Designing a minibinder against YjcG

Our target is YjcG, a bacterial phosphoesterase. The site is mostly loops, mixing hydrophobic side chains with charged ones.

Target sequence: MSEGHISPTVRPGQVYAGVVIRLPEPLGRELRDWRASFGDTQAGTVPAHITLMISARGKDWDELVAHVRDVVSGWEPFHVEINGTGTFRPLTPVVYLRIGRGFEECVRLHRELHGDAMHSASPFEFHPHVTLAHGTTEEDLDRAQAMLRTYRAGFMVDHIDLYEADEHGAWHVRDRIPFGAGAVGHRGGH

We start from a three-helix binder of 89 residues: SKELQREVDKFVKLAEKANKKADKAYKKLRKYGDDEEGKEEREEEARKALKEYLDVMKDFNKFVDKNEDDLSDKEWDQYYDAKNALFFI

Structure prediction before any mutation:
């Protein structure tokens, strides 16, 4: 009850997989350091990212990898711009960085990853974002929202990371799947 | 059993009803942000929806704890889907 319902749980003996855009260095470390400064105790175990899909009861790992490869094989790199802060409070104790440029690409990628056969378990409309602070005090969340209100950053997206979460919720990257070359018709190491 | 499945279906339906209200509140929160006009109303709507969901899950958790040796794989999947709803925001 006191945790809210913001951390995924899985059945004993199961793991969940995260399909994410990981923010590149040095931006990733910069945002991790900001996140830690706002009192988010998980900042050191979860890299800065945009979540595209979570599978709590996914197919086997190889099938997940093959599916993601198929989806992104036709994708060309795209730009993402981060532009200021928002919050999901009071539904969840989250302050996040808003996505400007690249928002529609993230939505389309999310939709393609889920497809007709892989329905999202989420009852909420997908909203791509980068979590800046989670589960801290209201004072820390207010500070995060205010301090980065005009924050701007940009990066190229050219691959997807697949994470497996352990029993403590820490993410371990298992695969990195590059976008394809588009018109060349193959899934390369792009 | 059929009885357990009926009870799980009832909890899932109640959670889904609360989550539809929460989704409406969530959309307003992200659209209007900290705009002072209507802020108190948006936040109250979100709190009410959250409370409704948490109240359902309190009872669902108790039901699952009481029957944990008897639930089917399908019923466990339904429970975890309901339990994880807010994670996907």

Every structure and binding effect here comes from computation, not measurement. Each variant is built on and compared with the best design so far, our working design, and its mutations carry forward only when I say so.

1. We begin with D23→M. In the binder's first helix, D23 rests against target F124 and hydrogen-bonds to the backbone of E125. So here's the deal: predicted binding is far worse. Methionine only grazes E125, the binder shifts, and other contacts disappear, suggesting that aspartate holds this helix in position.

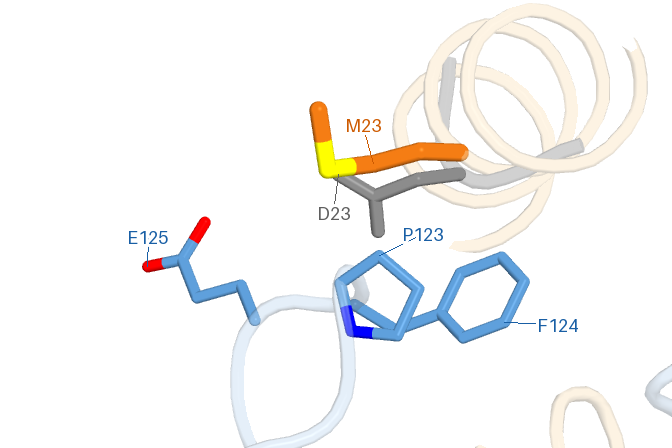
Binder D23→M, with the old side chain gray, the new one orange, and target P123, F124 and E125 blue. Here and below, any dashes link polar atoms that lie close in one sampled model; a bond that most other predictions lack is treated as absent in the text.

2. Next is Y26→R + D73→M + W76→Q. Binder Y26 touches target F88, F124 and the E125 backbone, while the third helix's D73 and W76 meet target R11. Affinity is estimated to be higher, and this becomes our working design. Arginine keeps the backbone hydrogen bond and adds one to target H127; the other two still touch R11. That extra bond may help, but we can't separate the three mutations.

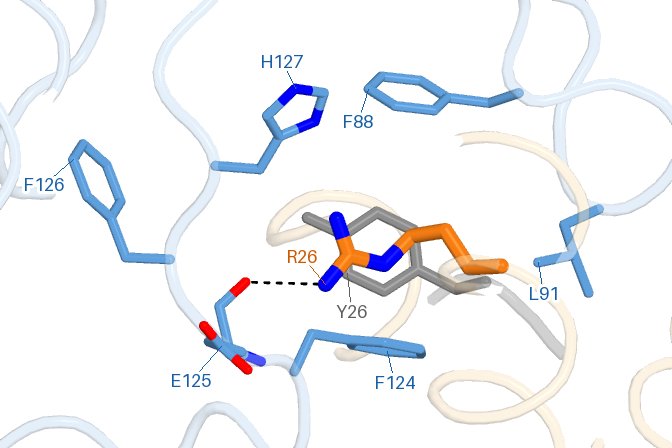
Binder Y26→R beside target F88, L91, E125 and H127.

3. Now take A22→W + R26→Y + F87→V. Binder A22 touches target F124, R26 bonds to target E125 and H127, and F87 covers target I6, S7, P8 and I54. The prediction: a much worse binder. No reliable pose emerges. Tyrosine fits in the starting design, so crowding by tryptophan is one plausible cause.

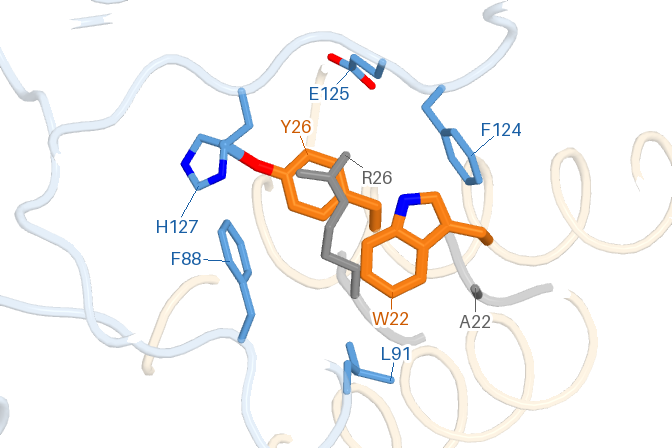
Binder R26→Y and A22→W near target F88, L91 and F124.

4. Y80→E + K83→S + N84→F changes third-helix residues lining target P8 through R11, where binder N84 hydrogen-bonds to the T9 backbone. These mutations are expected to lower affinity sharply. The binder cannot be placed with confidence, perhaps because it gives up both that bond and the tyrosine's packing.

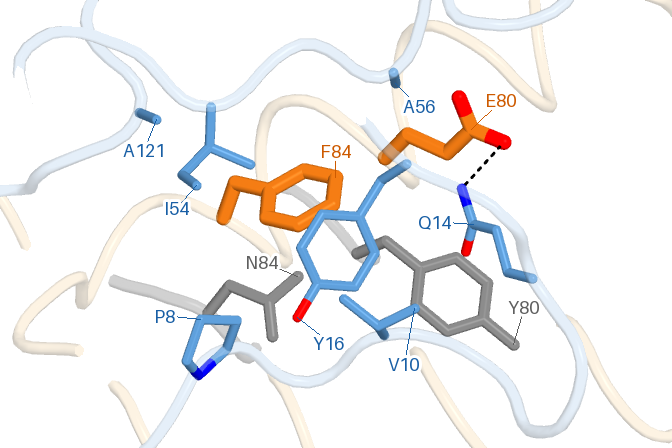
Binder N84→F and Y80→E with target P8, V10, Y16 and I54.

5. R30→I replaces a first-helix arginine lying against target H127. Here's the deal with this one: it is predicted to bind better, so we keep it. Isoleucine touches target F88 as well as H127, and its backbone hydrogen-bonds to target R98. A compact hydrophobic side chain probably suits those two rings better.

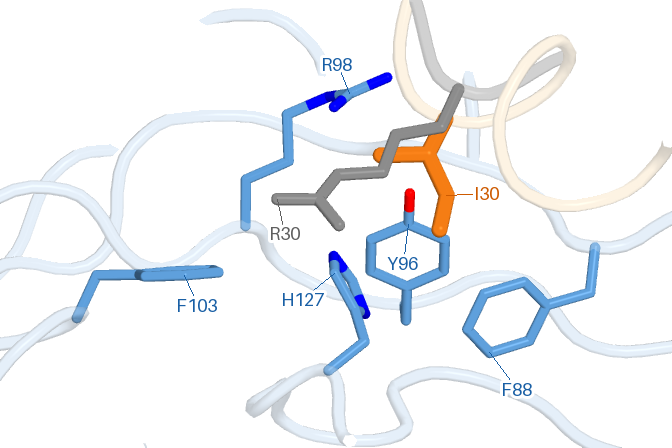
Binder R30→I among target F88, R98 and H127.

6. Consider Q76→D + F87→A + F88→E. Binder Q76 meets target R11, while both phenylalanines touch target I54 and nearby loops. Estimated affinity is close to that of the working design, which stays. Aspartate forms a salt bridge with R11, possibly offsetting the reduced packing at the other two positions.

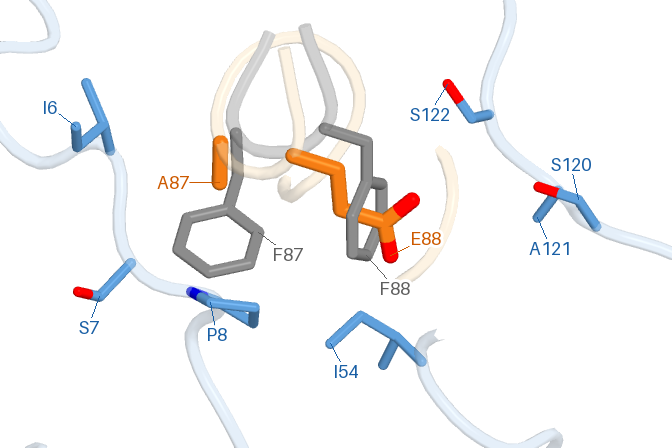
Binder F87→A and F88→E near target I6, P8, I54 and S122.

7. In A22→I + M73→D + F88→Y, the outgoing alanine touches target F124, the methionine R11, and the phenylalanine I54 and S122. The computed result: a better binder, and our new working design. Isoleucine also reaches target L91, aspartate restores the R11 salt bridge, and tyrosine adds target A121 and F124. Fuller packing and charge pairing could both contribute.

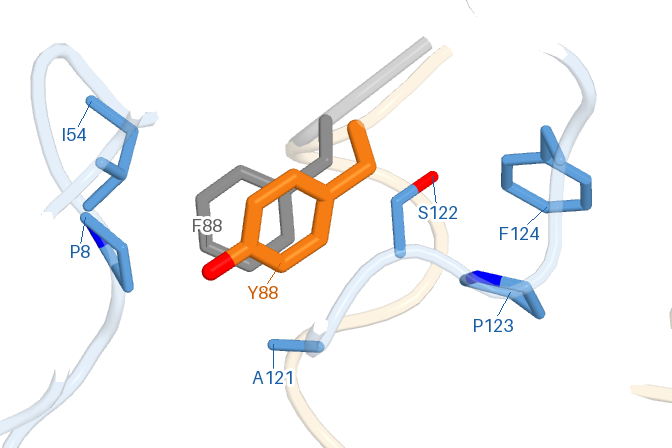
Binder F88→Y beside target I54, A121, S122 and F124.

8. On to A46→I + Q76→V + L86→Q. Binder A46, in the second helix, sits against target P90 and L91; Q76 hydrogen-bonds to target R11; L86 brushes target T92. The combination is expected to reduce affinity greatly. Valine loses the hydrogen bond, and binder L29 moves from target L91 to F88, hinting that isoleucine crowds this loop.

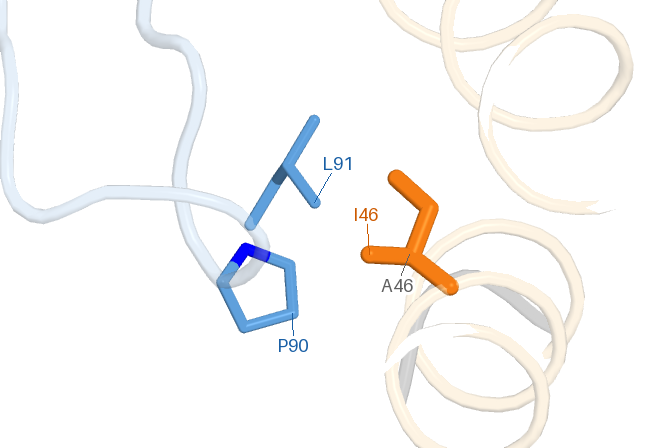
Binder A46→I against target P90 and L91.

9. What about R26→P + D81→E + I89→K? Binder R26 bonds to the target's E125 backbone, D81 pairs with target R57, and the terminal I89 nestles among target F88, L91, T92 and F124. Here, modelled binding is far worse, with no dependable pose. Proline may disrupt the helix, and lysine likely suits that hydrophobic patch poorly.

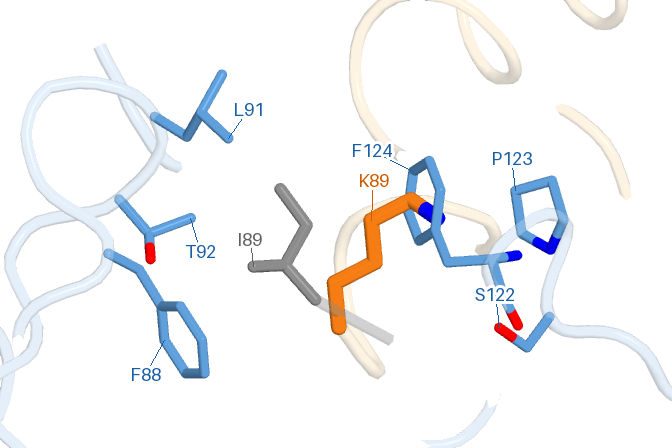
Binder I89→K, overlaid on the working design's pose, with target F88, L91, T92 and F124.

10. I30→W + E43→Q + F87→Y alters residues facing, respectively, the target's F88 and H127, its P90, and its H5 through P8 plus I54. Affinity is estimated to be lower. Tryptophan loses target F88 and tyrosine loses H5 and I6, while glutamine keeps P90. The larger side chains may fit less snugly.

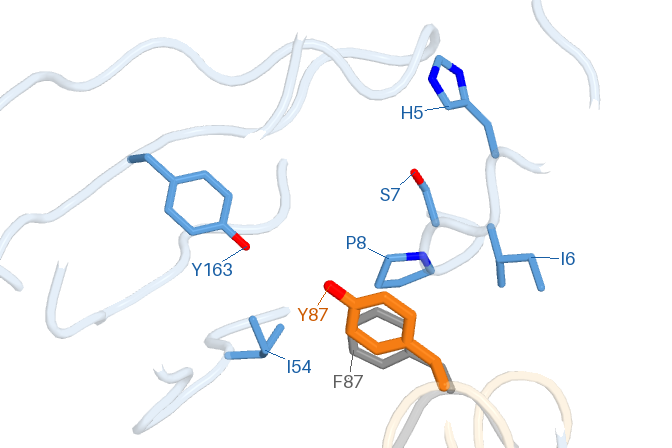
Binder F87→Y near target H5, I6, P8 and I54.

11. Now E43→K + Y80→K + A85→K. Binder E43 touches target P90, Y80 spans target T9 through R11, and A85 meets target P123 and F124. The prediction: a worse binder. Although binder K85 bonds to the target's A121 backbone, K80 hardly reaches R11, and binder D73 and D77 lose their salt bridges to it. Added positive charge may repel that arginine.

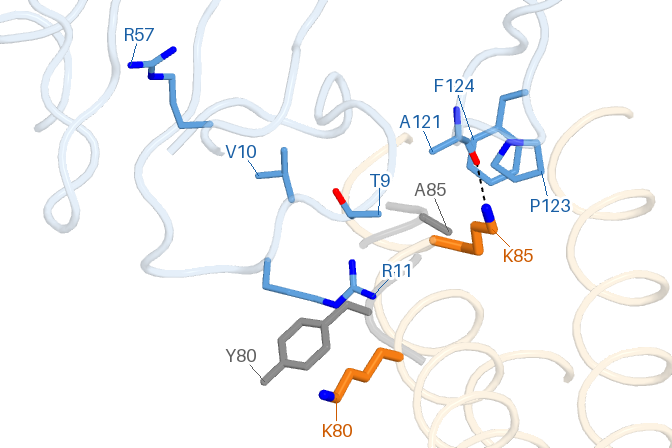
Binder A85→K and Y80→K with target T9, R11, A121 and P123.

12. A85→E + F87→L + Y88→F changes the end of the third helix, which covers target H5 through P8, I54, and A121 through F124. This is expected to lower affinity. Binder positions 85 and 88 both lose target F124, and leucine keeps almost no contact. Thinner packing overall is the likely reason.

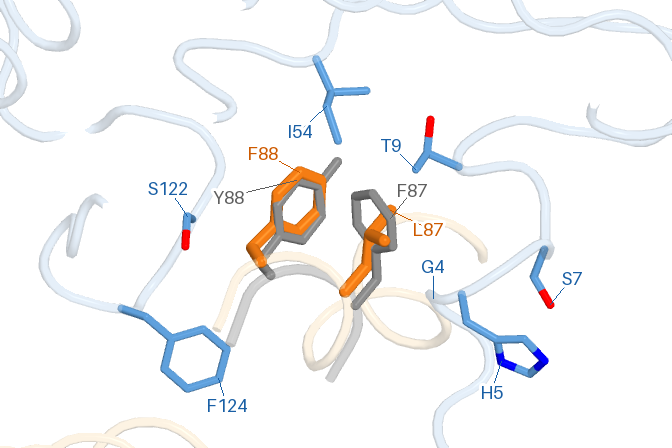
Binder F87→L and Y88→F near target H5, I54, S122 and F124.

13. F87→I alone replaces the binder ring lying across target H5 through P8 and I54. So here's the deal: predicted binding is about the same, and the working design stays. Isoleucine retains P8 and I54, and hydrogen bonds to target Q14 and Y16 appear elsewhere. The ring itself seems dispensable.

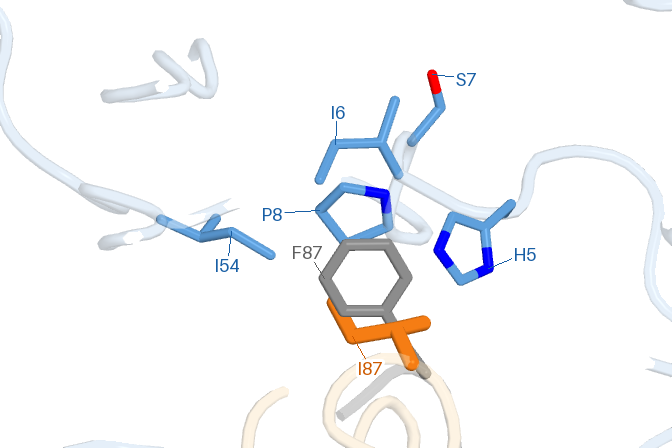
Binder F87→I beside target H5, I6, P8 and I54.

14. Take N19→I + A46→I + Y80→S. Binder N19 touches target P123 and F124, A46 target P90 and L91, and Y80 target T9 through R11. Estimated affinity is far below the working design's. Both isoleucines keep those partners, but serine makes no lasting contact, and binder L29 again leaves target L91. Lost aromatic packing and crowding may both matter.

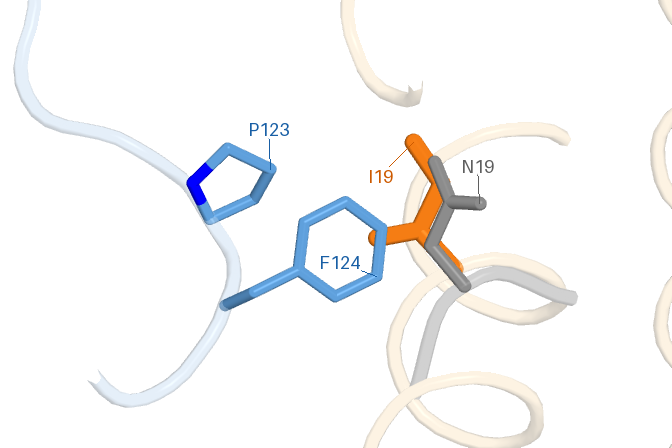
Binder N19→I against target P123 and F124.

15. With L54→D + Q76→W + I89→L, we change a leucine lacking stable target contact, a glutamine bonded to target R11, and the isoleucine in the hydrophobic patch. The computed result: a worse binder. The hydrogen bond goes, and binder L89 misses target F88 and L91. Either loss could matter, and aspartate might also destabilize the second helix.

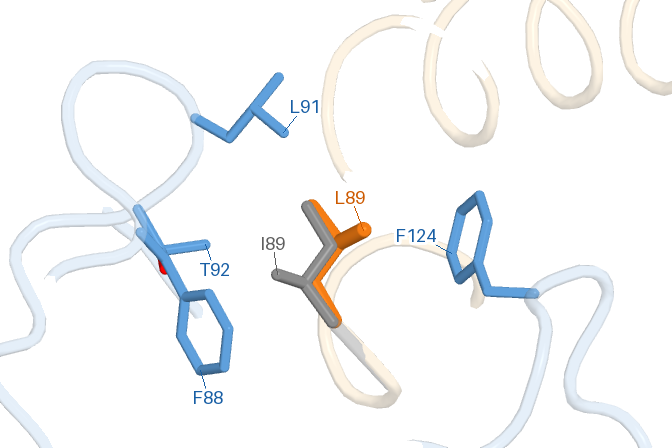
Binder I89→L with target F88, L91, T92 and F124.

16. In D23→G + L29→F + F87→Y, binder D23 holds the target's E125 backbone, L29 touches target L91, and F87 covers target H5 through P8 and I54. These mutations are expected to weaken binding greatly. Phenylalanine adds target P90 and tyrosine bonds to the target's I6 backbone, but glycine loses the E125 bond, again suggesting that aspartate anchors the helix.

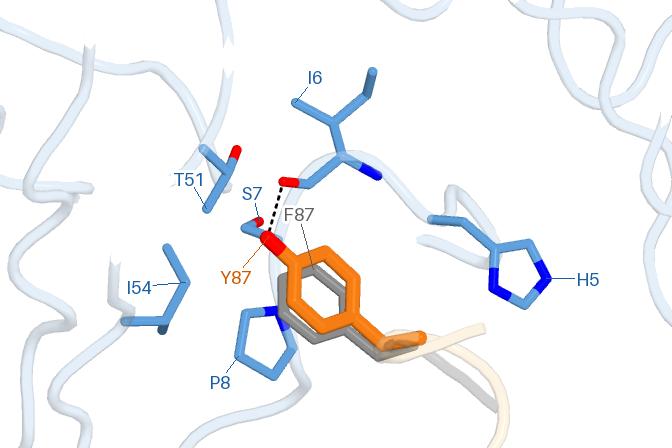
Binder F87→Y among target H5, I6, S7, P8 and I54.

Our best design is variant 7, predicted to bind far better than the start, with a confidently modelled interface. Its net changes are A22→I + Y26→R + R30→I + W76→Q + F88→Y.

Final sequence: SKELQREVDKFVKLAEKANKKIDKARKKLIKYGDDEEGKEEREEEARKALKEYLDVMKDFNKFVDKNEDDLSDKEQDQYYDAKNALFYI

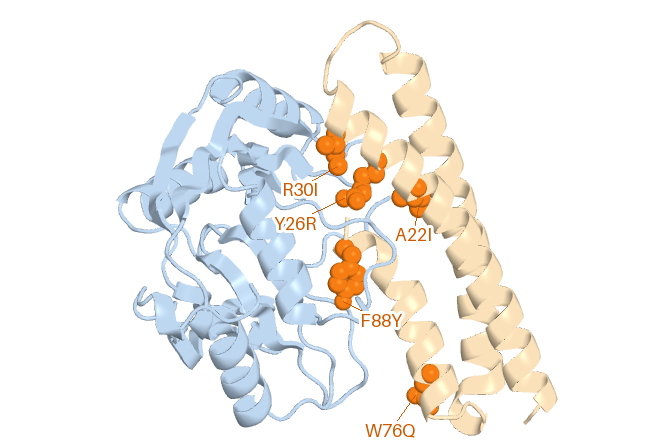
The final complex, with the target pale blue, the binder pale orange, and side chains that differ from the start as orange spheres.

So what does this target want? The predictions favor hydrophobic packing around target F88, L91 and F124, supplied by binder I22, I30, Y88 and I89. They favor polar side chains that hydrogen-bond to the target's loop backbones: binder D23 and R26 to E125, and binder N84 to T9. Around target R11, they favor the binder's aromatic Y80, polar Q76, and acidic D73 and D77. The evidence is cleanest for D23 and I30, since the other preferences come from combined mutations or contacts alone.

Binder position 87 is more forgiving, accepting isoleucine as well as phenylalanine. The predictions argue against replacing binder D23 or Y80 and, more tentatively, against tryptophan at 22 or 30, extra bulk at 46, proline at 26, and charge at 85 or 89.